Designing an antibody against a DUF3861 domain-containing protein

We start with an antibody Fv whose two chains sit along a loop of the target, a DUF3861 domain-containing protein from Gammaproteobacteria. Every structure and every effect on binding described here is computed, not measured.

The target: MPGYRYRIQVEPLSDRHGAPIDKPTLVFETENHDEILKIVEYLQNREDIDFGKDKTAAFAVGLKLFSETMMEHRKHPLFAPLRDAFKEFMINLKKGAPAKDKAKPADE

The starting design: VH: QITLKESGPTLVKPTQTLTLTCTVSGFSLTDFNVHWIRQPPGKALEWLGVIRSLGSTIYNAAFMSRLTITKDNSKNQVVLTMNNMDPVDTATYYCARIHPNYGGFAYWGQGTLVTVSS VL: DIQMTQSPSSLSASVGDRVTITCKASQDIRDYLAWYQQKPGKAPKLLIYDATNLATGVPDRFSGSGYGTDFTFTISSLQPEDIATYFCQQRGSYPLTFGQGTKLEIK

Numbering runs sequentially along each chain, with no antibody scheme. In the middle of the site, heavy-chain Asn33 and His35 hydrogen-bond to target Asp22, while heavy-chain Ile98 rests against it. The heavy chain also holds target Pro24 and Thr25 and reaches across to Gln9 and Glu11. The light chain covers the target loop from Asp15 to Pro20. Each round makes swaps in the best design so far, the incumbent.

In round one, the variant with heavy-chain Asn33→Ser and light-chain Arg30→Lys, Tyr32→Phe and Arg91→Met is predicted to bind far less avidly than the starting design. It cannot be placed reliably on the target, so we know only the old contacts. Heavy-chain Asn33 hydrogen-bonds to target Asp22, and light-chain Arg30 and Tyr32 to target His17 and Asp15. Even mild changes, such as removing a hydroxyl, may break such bonds.

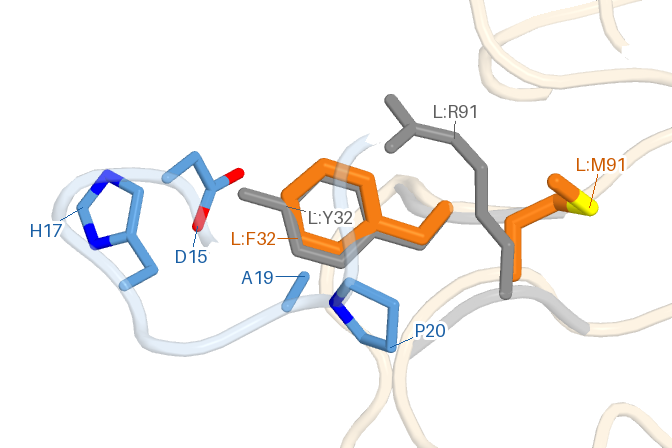
Light-chain Tyr32→Phe and Arg91→Met are laid onto the earlier pose, with old side chains gray, new ones orange, and target Asp15, His17, Ala19 and Pro20 blue. Dashes in these pictures mark polar contacts in a single prediction; some don't hold up in repeat predictions, and the text doesn't count them.

Round two tries heavy-chain Gly103→Gln, which is predicted to win on affinity by a wide margin. The glycine, in CDR-H3, has no lasting contact. Glutamine lies against target Ile21 and Asp22 and hydrogen-bonds to the Asp22 backbone, while heavy-chain Pro100 gains contact with target Lys23. The benefit probably comes from having a polar side chain that reaches the loop. This becomes the incumbent.

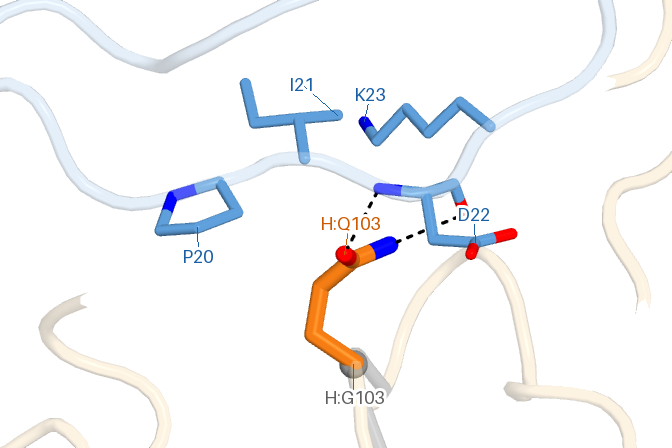
Heavy-chain Gly103→Gln is shown with target Pro20 through Lys23.

In round three, predicted binding after heavy-chain Ile98→Leu is weaker. Both isomers touch target Asp22, but heavy-chain Pro100 loses its contact with target Lys23. Moving the side chain's branch may nudge CDR-H3, though the contacts do not settle the cause.

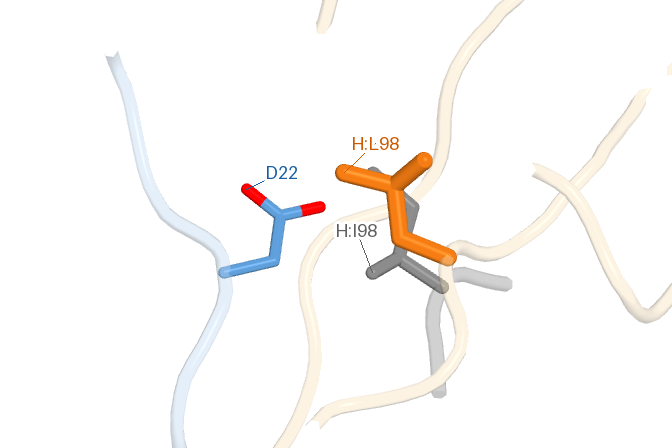
Heavy-chain Ile98→Leu is shown beside target Asp22.

Round four combines heavy-chain Phe32→Tyr and Ile98→Phe with light-chain Arg30→Asp and Pro95→Thr, and the variant is expected to bind less avidly than the incumbent. The new heavy-chain rings keep the contacts with target Pro24 and Asp22, and light-chain position 95 stays off the target. Light-chain Asp30 lets go of target His17, and heavy-chain Pro100 of target Lys23. A new hydrogen bond from light-chain Arg91 to the target Pro20 backbone apparently does not compensate.

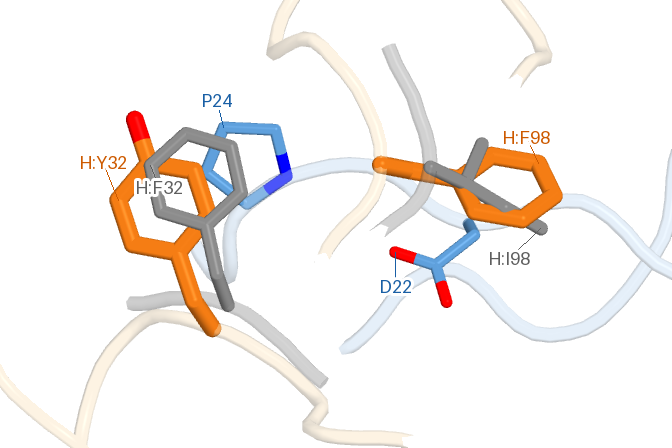
Heavy-chain Phe32→Tyr and Ile98→Phe appear with target Asp22 and Pro24.

Round five brings heavy-chain Asp31→Thr, Ser56→His and Gln103→Gly, plus light-chain Tyr94→Ala. Against the incumbent, it loses on predicted affinity. Heavy-chain Thr31 keeps the backbone bond to target Thr25 and adds contact with Pro24, while heavy-chain His56 only grazes target Glu11. The likelier costs are the two truncations: glycine undoes round two, and alanine scarcely reaches target Pro20, where the tyrosine rests.

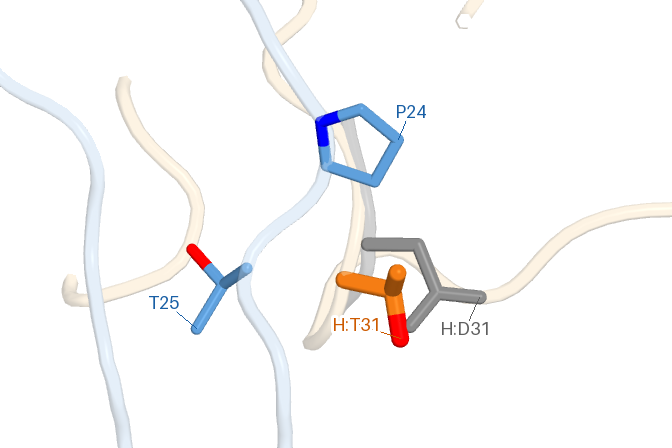
Heavy-chain Asp31→Thr is shown with target Pro24 and Thr25.

In round six, computed binding after heavy-chain Pro100→Tyr and Gln103→Asn and light-chain Tyr94→Gly is much weaker. No dependable bound structure emerges. In the incumbent, these residues cover target Pro20 through Lys23, so replacing a rigid proline, shortening an amide and removing a ring may loosen that whole stretch.

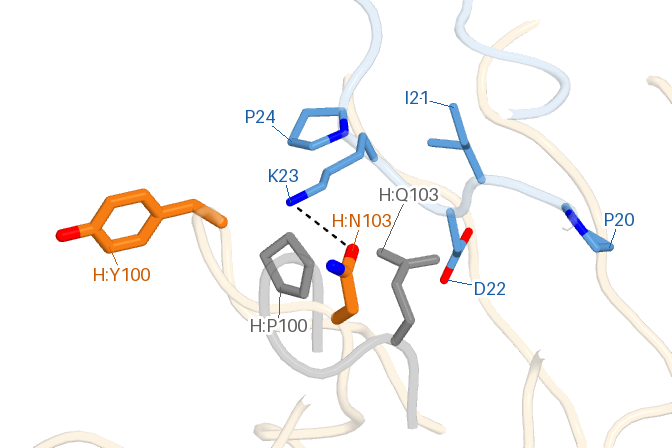
Heavy-chain Gln103→Asn and Pro100→Tyr appear with target Pro20 through Pro24.

Round seven, with heavy-chain Asp31→Arg and Ile98→Phe and light-chain Arg30→Ser, gives a variant predicted to bind more avidly than the incumbent. Heavy-chain Arg31, in CDR-H1, keeps the backbone pairing with target Thr25 and also bonds to that backbone through its side chain. Otherwise the contacts echo round four: target Asp22 stays covered, the contacts with His17 and Lys23 go, and light-chain Arg91 bonds to target Pro20. That makes the new arginine a plausible source of the gain, though it is not tested alone. All three swaps carry forward.

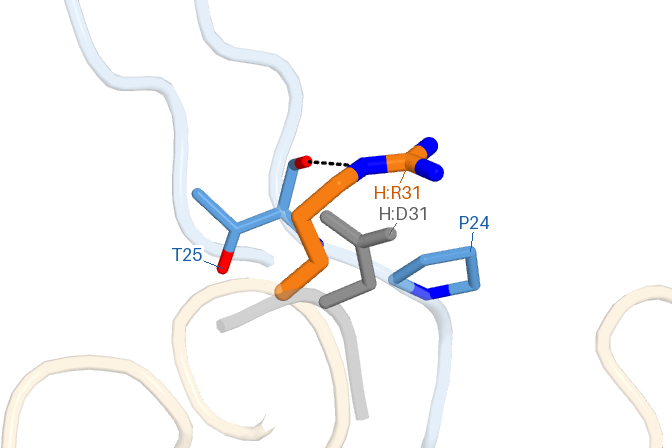
Heavy-chain Asp31→Arg is shown with target Pro24 and Thr25.

Round eight makes heavy-chain Arg31→Leu, Phe32→Met, Ser53→Ala and Leu54→Lys, and is predicted to lose heavily on affinity. Leucine at 31 touches target Val27 but cannot make the side-chain bond to Thr25, while the methionine still meets target Pro24. In CDR-H2, alanine lacks the hydroxyl that bonds to target Thr25, and lysine trades a snug fit against target Gln9 and Glu11 for a glancing touch. These losses probably add up.

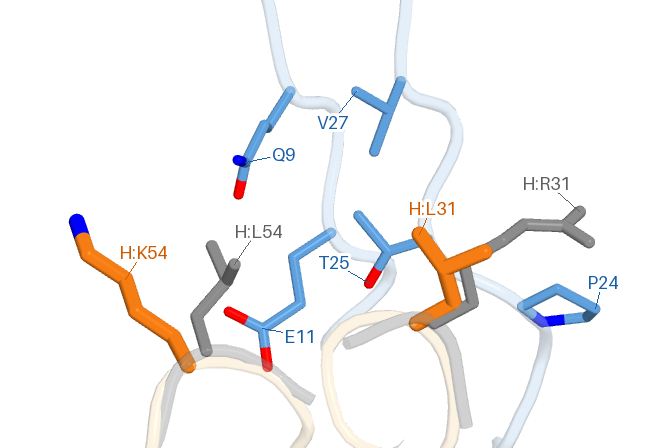
Heavy-chain Arg31→Leu and Leu54→Lys appear with target Gln9, Glu11, Thr25 and Val27.

In round nine, modelled binding after heavy-chain Gln103→Asp is about the same. Aspartate gives up the contact with target Ile21 and the bond to the Asp22 backbone, but forms a salt bridge with target Lys23, to which heavy-chain Asn101 adds a backbone hydrogen bond. We seem to have two comparable ways of holding this loop. The incumbent keeps its glutamine.

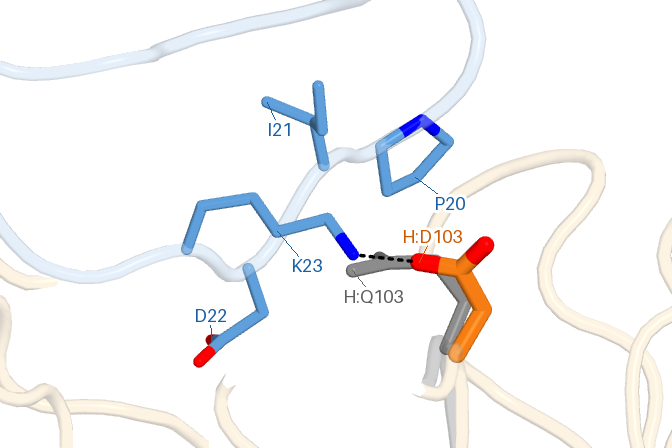
Heavy-chain Gln103→Asp is shown with target Pro20 through Lys23.

In round ten, the variant with heavy-chain Arg52→Lys, Ser53→His and Leu54→His and light-chain Gly92→Leu is expected to bind far less avidly. Its position on the target is uncertain. The incumbent's three CDR-H2 residues fit against target Gln9, Glu11 and Thr25, and its light-chain glycine skims target Ala19 and Pro20. The added rings and bulk may crowd either patch.

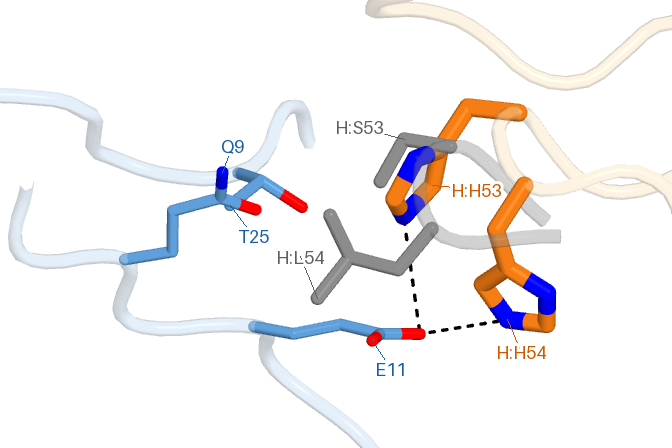
Heavy-chain Ser53→His and Leu54→His appear with target Gln9, Glu11 and Thr25.

Round eleven pairs heavy-chain Asn33→His and Asn101→Trp with light-chain Tyr32→Gln and Arg91→Met. Against the incumbent, it is expected to lose badly on affinity. The histidine touches target Glu11 and Asp22 but lacks asparagine's hydrogen bond to Asp22, and the tryptophan merely brushes target Lys23. The light-chain swaps remove bonds to target Asp15 and Pro20, and heavy-chain Gln103 slips off target Ile21. Heavy-chain Ser53 gains a backbone bond to target Glu11, but the lost polar contacts presumably matter more.

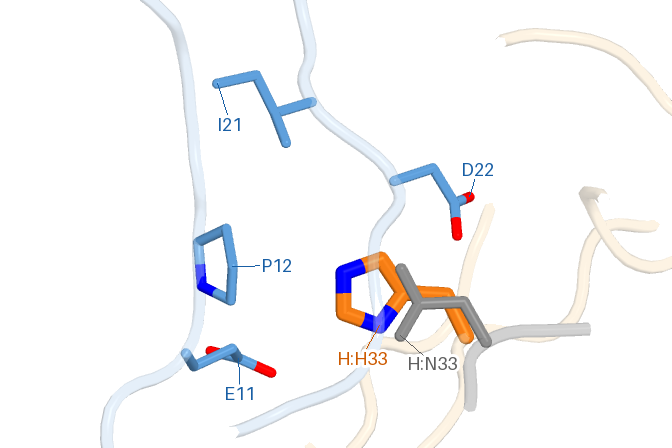
Heavy-chain Asn33→His is shown with target Glu11, Pro12, Ile21 and Asp22.

In round twelve, predicted binding after light-chain Ser93→Val is essentially unchanged. Either residue in this CDR-L3 position only skims target Pro20, so a greasier side chain seems to have little to work with. The serine stays.

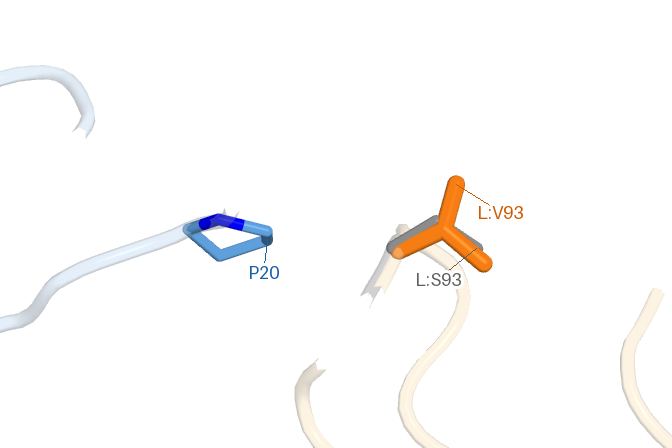
Light-chain Ser93→Val is shown beside target Pro20.

Round thirteen, with heavy-chain Arg31→Tyr, Arg52→Val and Pro100→Tyr and light-chain Tyr32→Arg, gives a variant predicted to bind much less avidly than the incumbent. Heavy-chain Tyr31 exchanges the side-chain bond to target Thr25 for contact with Val27, as leucine does in round eight. The valine hardly reaches target Glu11, while heavy-chain Tyr100 still meets target Pro24. Light-chain Arg32 and Arg91 both form salt bridges with target Asp15, so new charge pairs do not guarantee a better prediction.

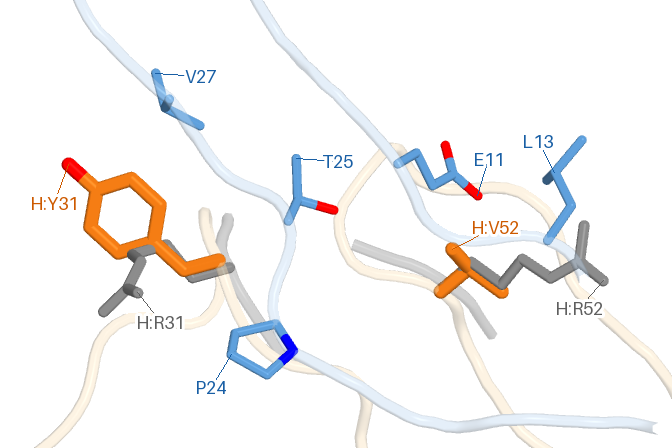
Heavy-chain Arg31→Tyr and Arg52→Val appear with target Glu11, Leu13, Thr25 and Val27.

Round fourteen makes heavy-chain Phe32→Leu and Phe98→Ile with light-chain Ser30→Arg and Gly92→Ser. Against the incumbent, it wins on predicted affinity. Heavy-chain Leu32 touches target Lys23 as well as Pro24, and the returning isoleucine still covers target Asp22. Light-chain Arg30 again lies against target His17 and hydrogen-bonds to it. Light-chain Ser92 only brushes the loop, and its neighbour Arg91 loses the bond to target Pro20. Regaining His17 and widening the CDR-H1 contact may both help, but we cannot divide the credit. This is the new incumbent.

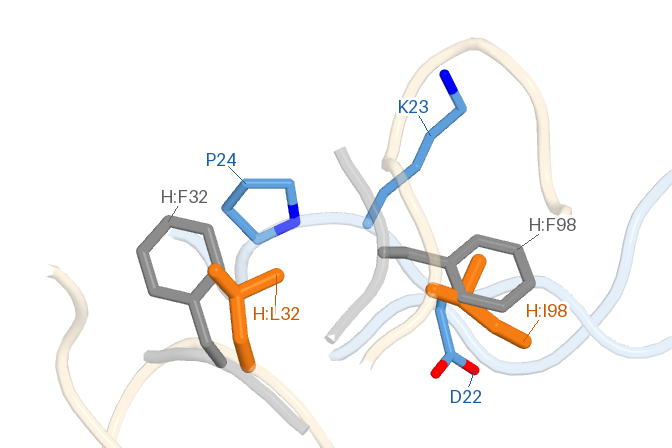
Heavy-chain Phe32→Leu and Phe98→Ile appear with target Asp22, Lys23 and Pro24.

In round fifteen, computed binding after heavy-chain Arg31→Tyr and Leu54→Glu and light-chain Tyr32→His is far weaker. There is no trustworthy pose to inspect. The swaps remove side chains that bond to target Thr25 and Asp15, and put a negative charge where leucine meets target Glu11, which could cause repulsion.

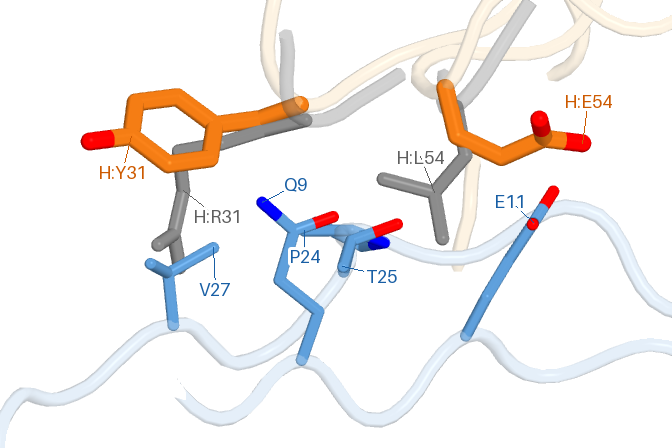
Heavy-chain Arg31→Tyr and Leu54→Glu appear with target Gln9, Glu11, Thr25 and Val27.

In round sixteen, the variant with light-chain Arg30→Lys, Tyr32→Arg, Ser92→Met and Tyr94→Ala is expected to bind less avidly. Lysine touches target His17 without bonding to it, the new arginine pairs with target Asp15 but leaves Ala19, and alanine nearly loses target Pro20. Methionine does settle against target His17 and Ala19. Meanwhile, target Glu11 trades its hydrogen bonds with heavy-chain Ser53 and Leu54 for a salt bridge with heavy-chain Arg52. Losing the tyrosines' broad surfaces may be part of the cost.

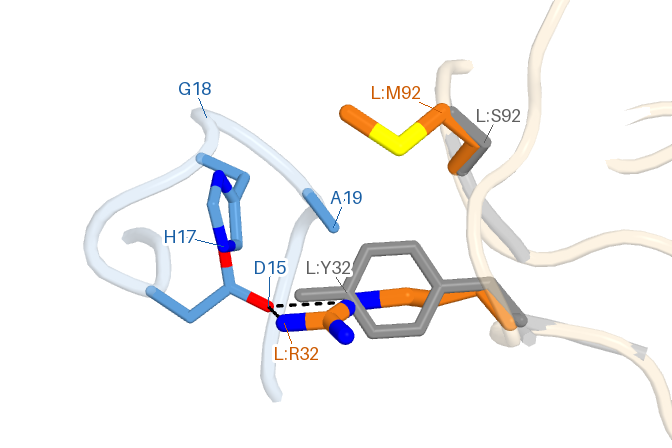
Light-chain Tyr32→Arg and Ser92→Met appear with target Asp15, His17, Gly18 and Ala19.

Round seventeen tries heavy-chain Leu54→Arg alone, and it loses on modelled affinity. Arginine hydrogen-bonds to target Gln9 and still touches Glu11, but leucine's close fit against Gln9 is gone. Target Glu11 again exchanges its hydrogen bonds for the salt bridge with heavy-chain Arg52. Despite the nearby acid, this spot seems to prefer a compact hydrophobic residue, consistent with the rounds containing lysine, histidine and glutamate here.

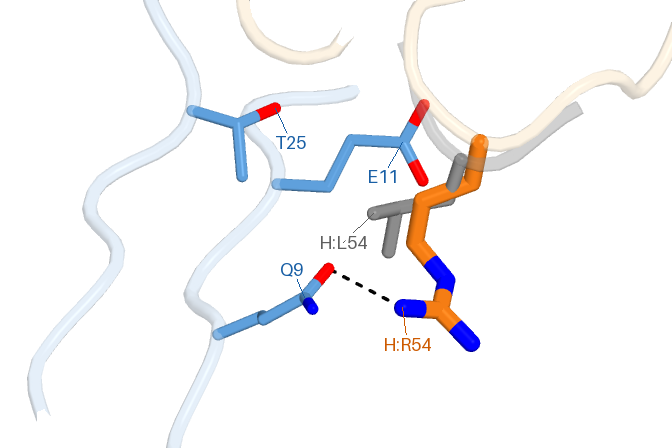
Heavy-chain Leu54→Arg is shown with target Gln9, Glu11 and Thr25.

In round eighteen, predicted binding after heavy-chain Leu32→Tyr is about the same, and leucine stays. Tyrosine keeps target Pro24 and drops Lys23, suggesting that Pro24 is the contact that matters here. Target Glu11 changes partners just as in round seventeen, so that shift alone probably does not explain the earlier loss.

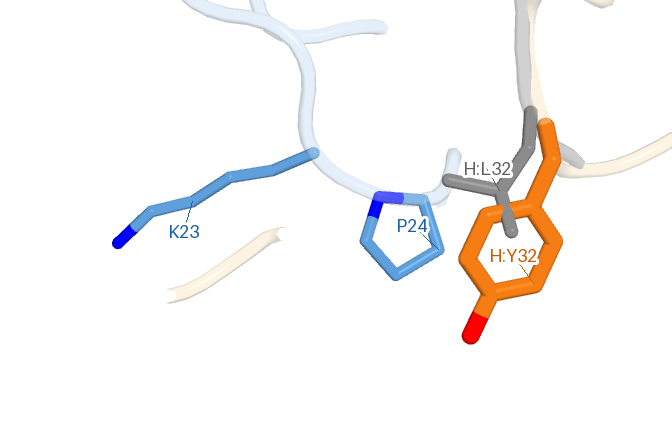
Heavy-chain Leu32→Tyr is shown with target Lys23 and Pro24.

The best design overall is therefore the one from round fourteen. It differs from the start by heavy-chain Asp31→Arg, Phe32→Leu and Gly103→Gln and light-chain Gly92→Ser. Its interface is modelled with confidence, and its predicted binding is far stronger than the starting design's.

The final design: VH: QITLKESGPTLVKPTQTLTLTCTVSGFSLTRLNVHWIRQPPGKALEWLGVIRSLGSTIYNAAFMSRLTITKDNSKNQVVLTMNNMDPVDTATYYCARIHPNYQGFAYWGQGTLVTVSS VL: DIQMTQSPSSLSASVGDRVTITCKASQDIRDYLAWYQQKPGKAPKLLIYDATNLATGVPDRFSGSGYGTDFTFTISSLQPEDIATYFCQQRSSYPLTFGQGTKLEIK

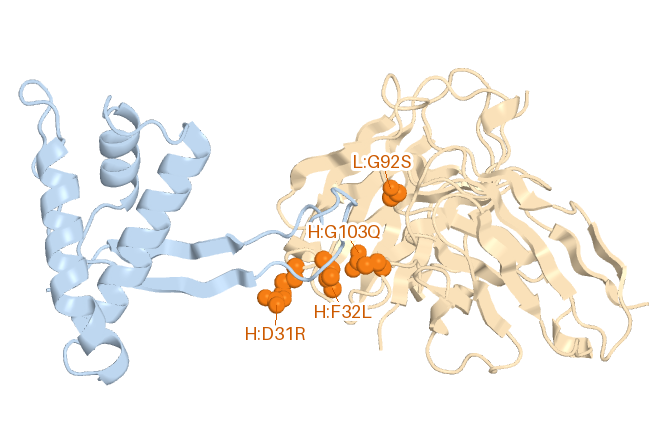
The whole final complex shows the target in pale blue and the binder in pale orange, with side chains that differ from the start as orange spheres.

So what does this target want? The predictions favor a polar side chain at heavy-chain 103 that reaches the loop, either glutamine for target Ile21 and Asp22 or aspartate for Lys23. Around target Asp22, they favor keeping the hydrogen bonds from heavy-chain Asn33 and His35, though the histidine is never varied, and isoleucine over leucine at heavy-chain 98. They prefer leucine at heavy-chain 54, against target Gln9 and Glu11, and accept leucine or an aromatic ring at heavy-chain 32, over target Pro24.

With less certainty, because the evidence comes from combined swaps, they favor heavy-chain Arg31 and Ser53 bonding to target Thr25, with heavy-chain Arg52 and Pro100 left in place. The same goes for light-chain Arg30 at target His17, light-chain Tyr32 at target Asp15 and Ala19, and light-chain Tyr94 at target Pro20. They argue against glycine at heavy-chain 103, a charge at heavy-chain 54, trimming the light-chain tyrosines, and giving up several fitted hydrogen bonds at once for extra bulk or charge.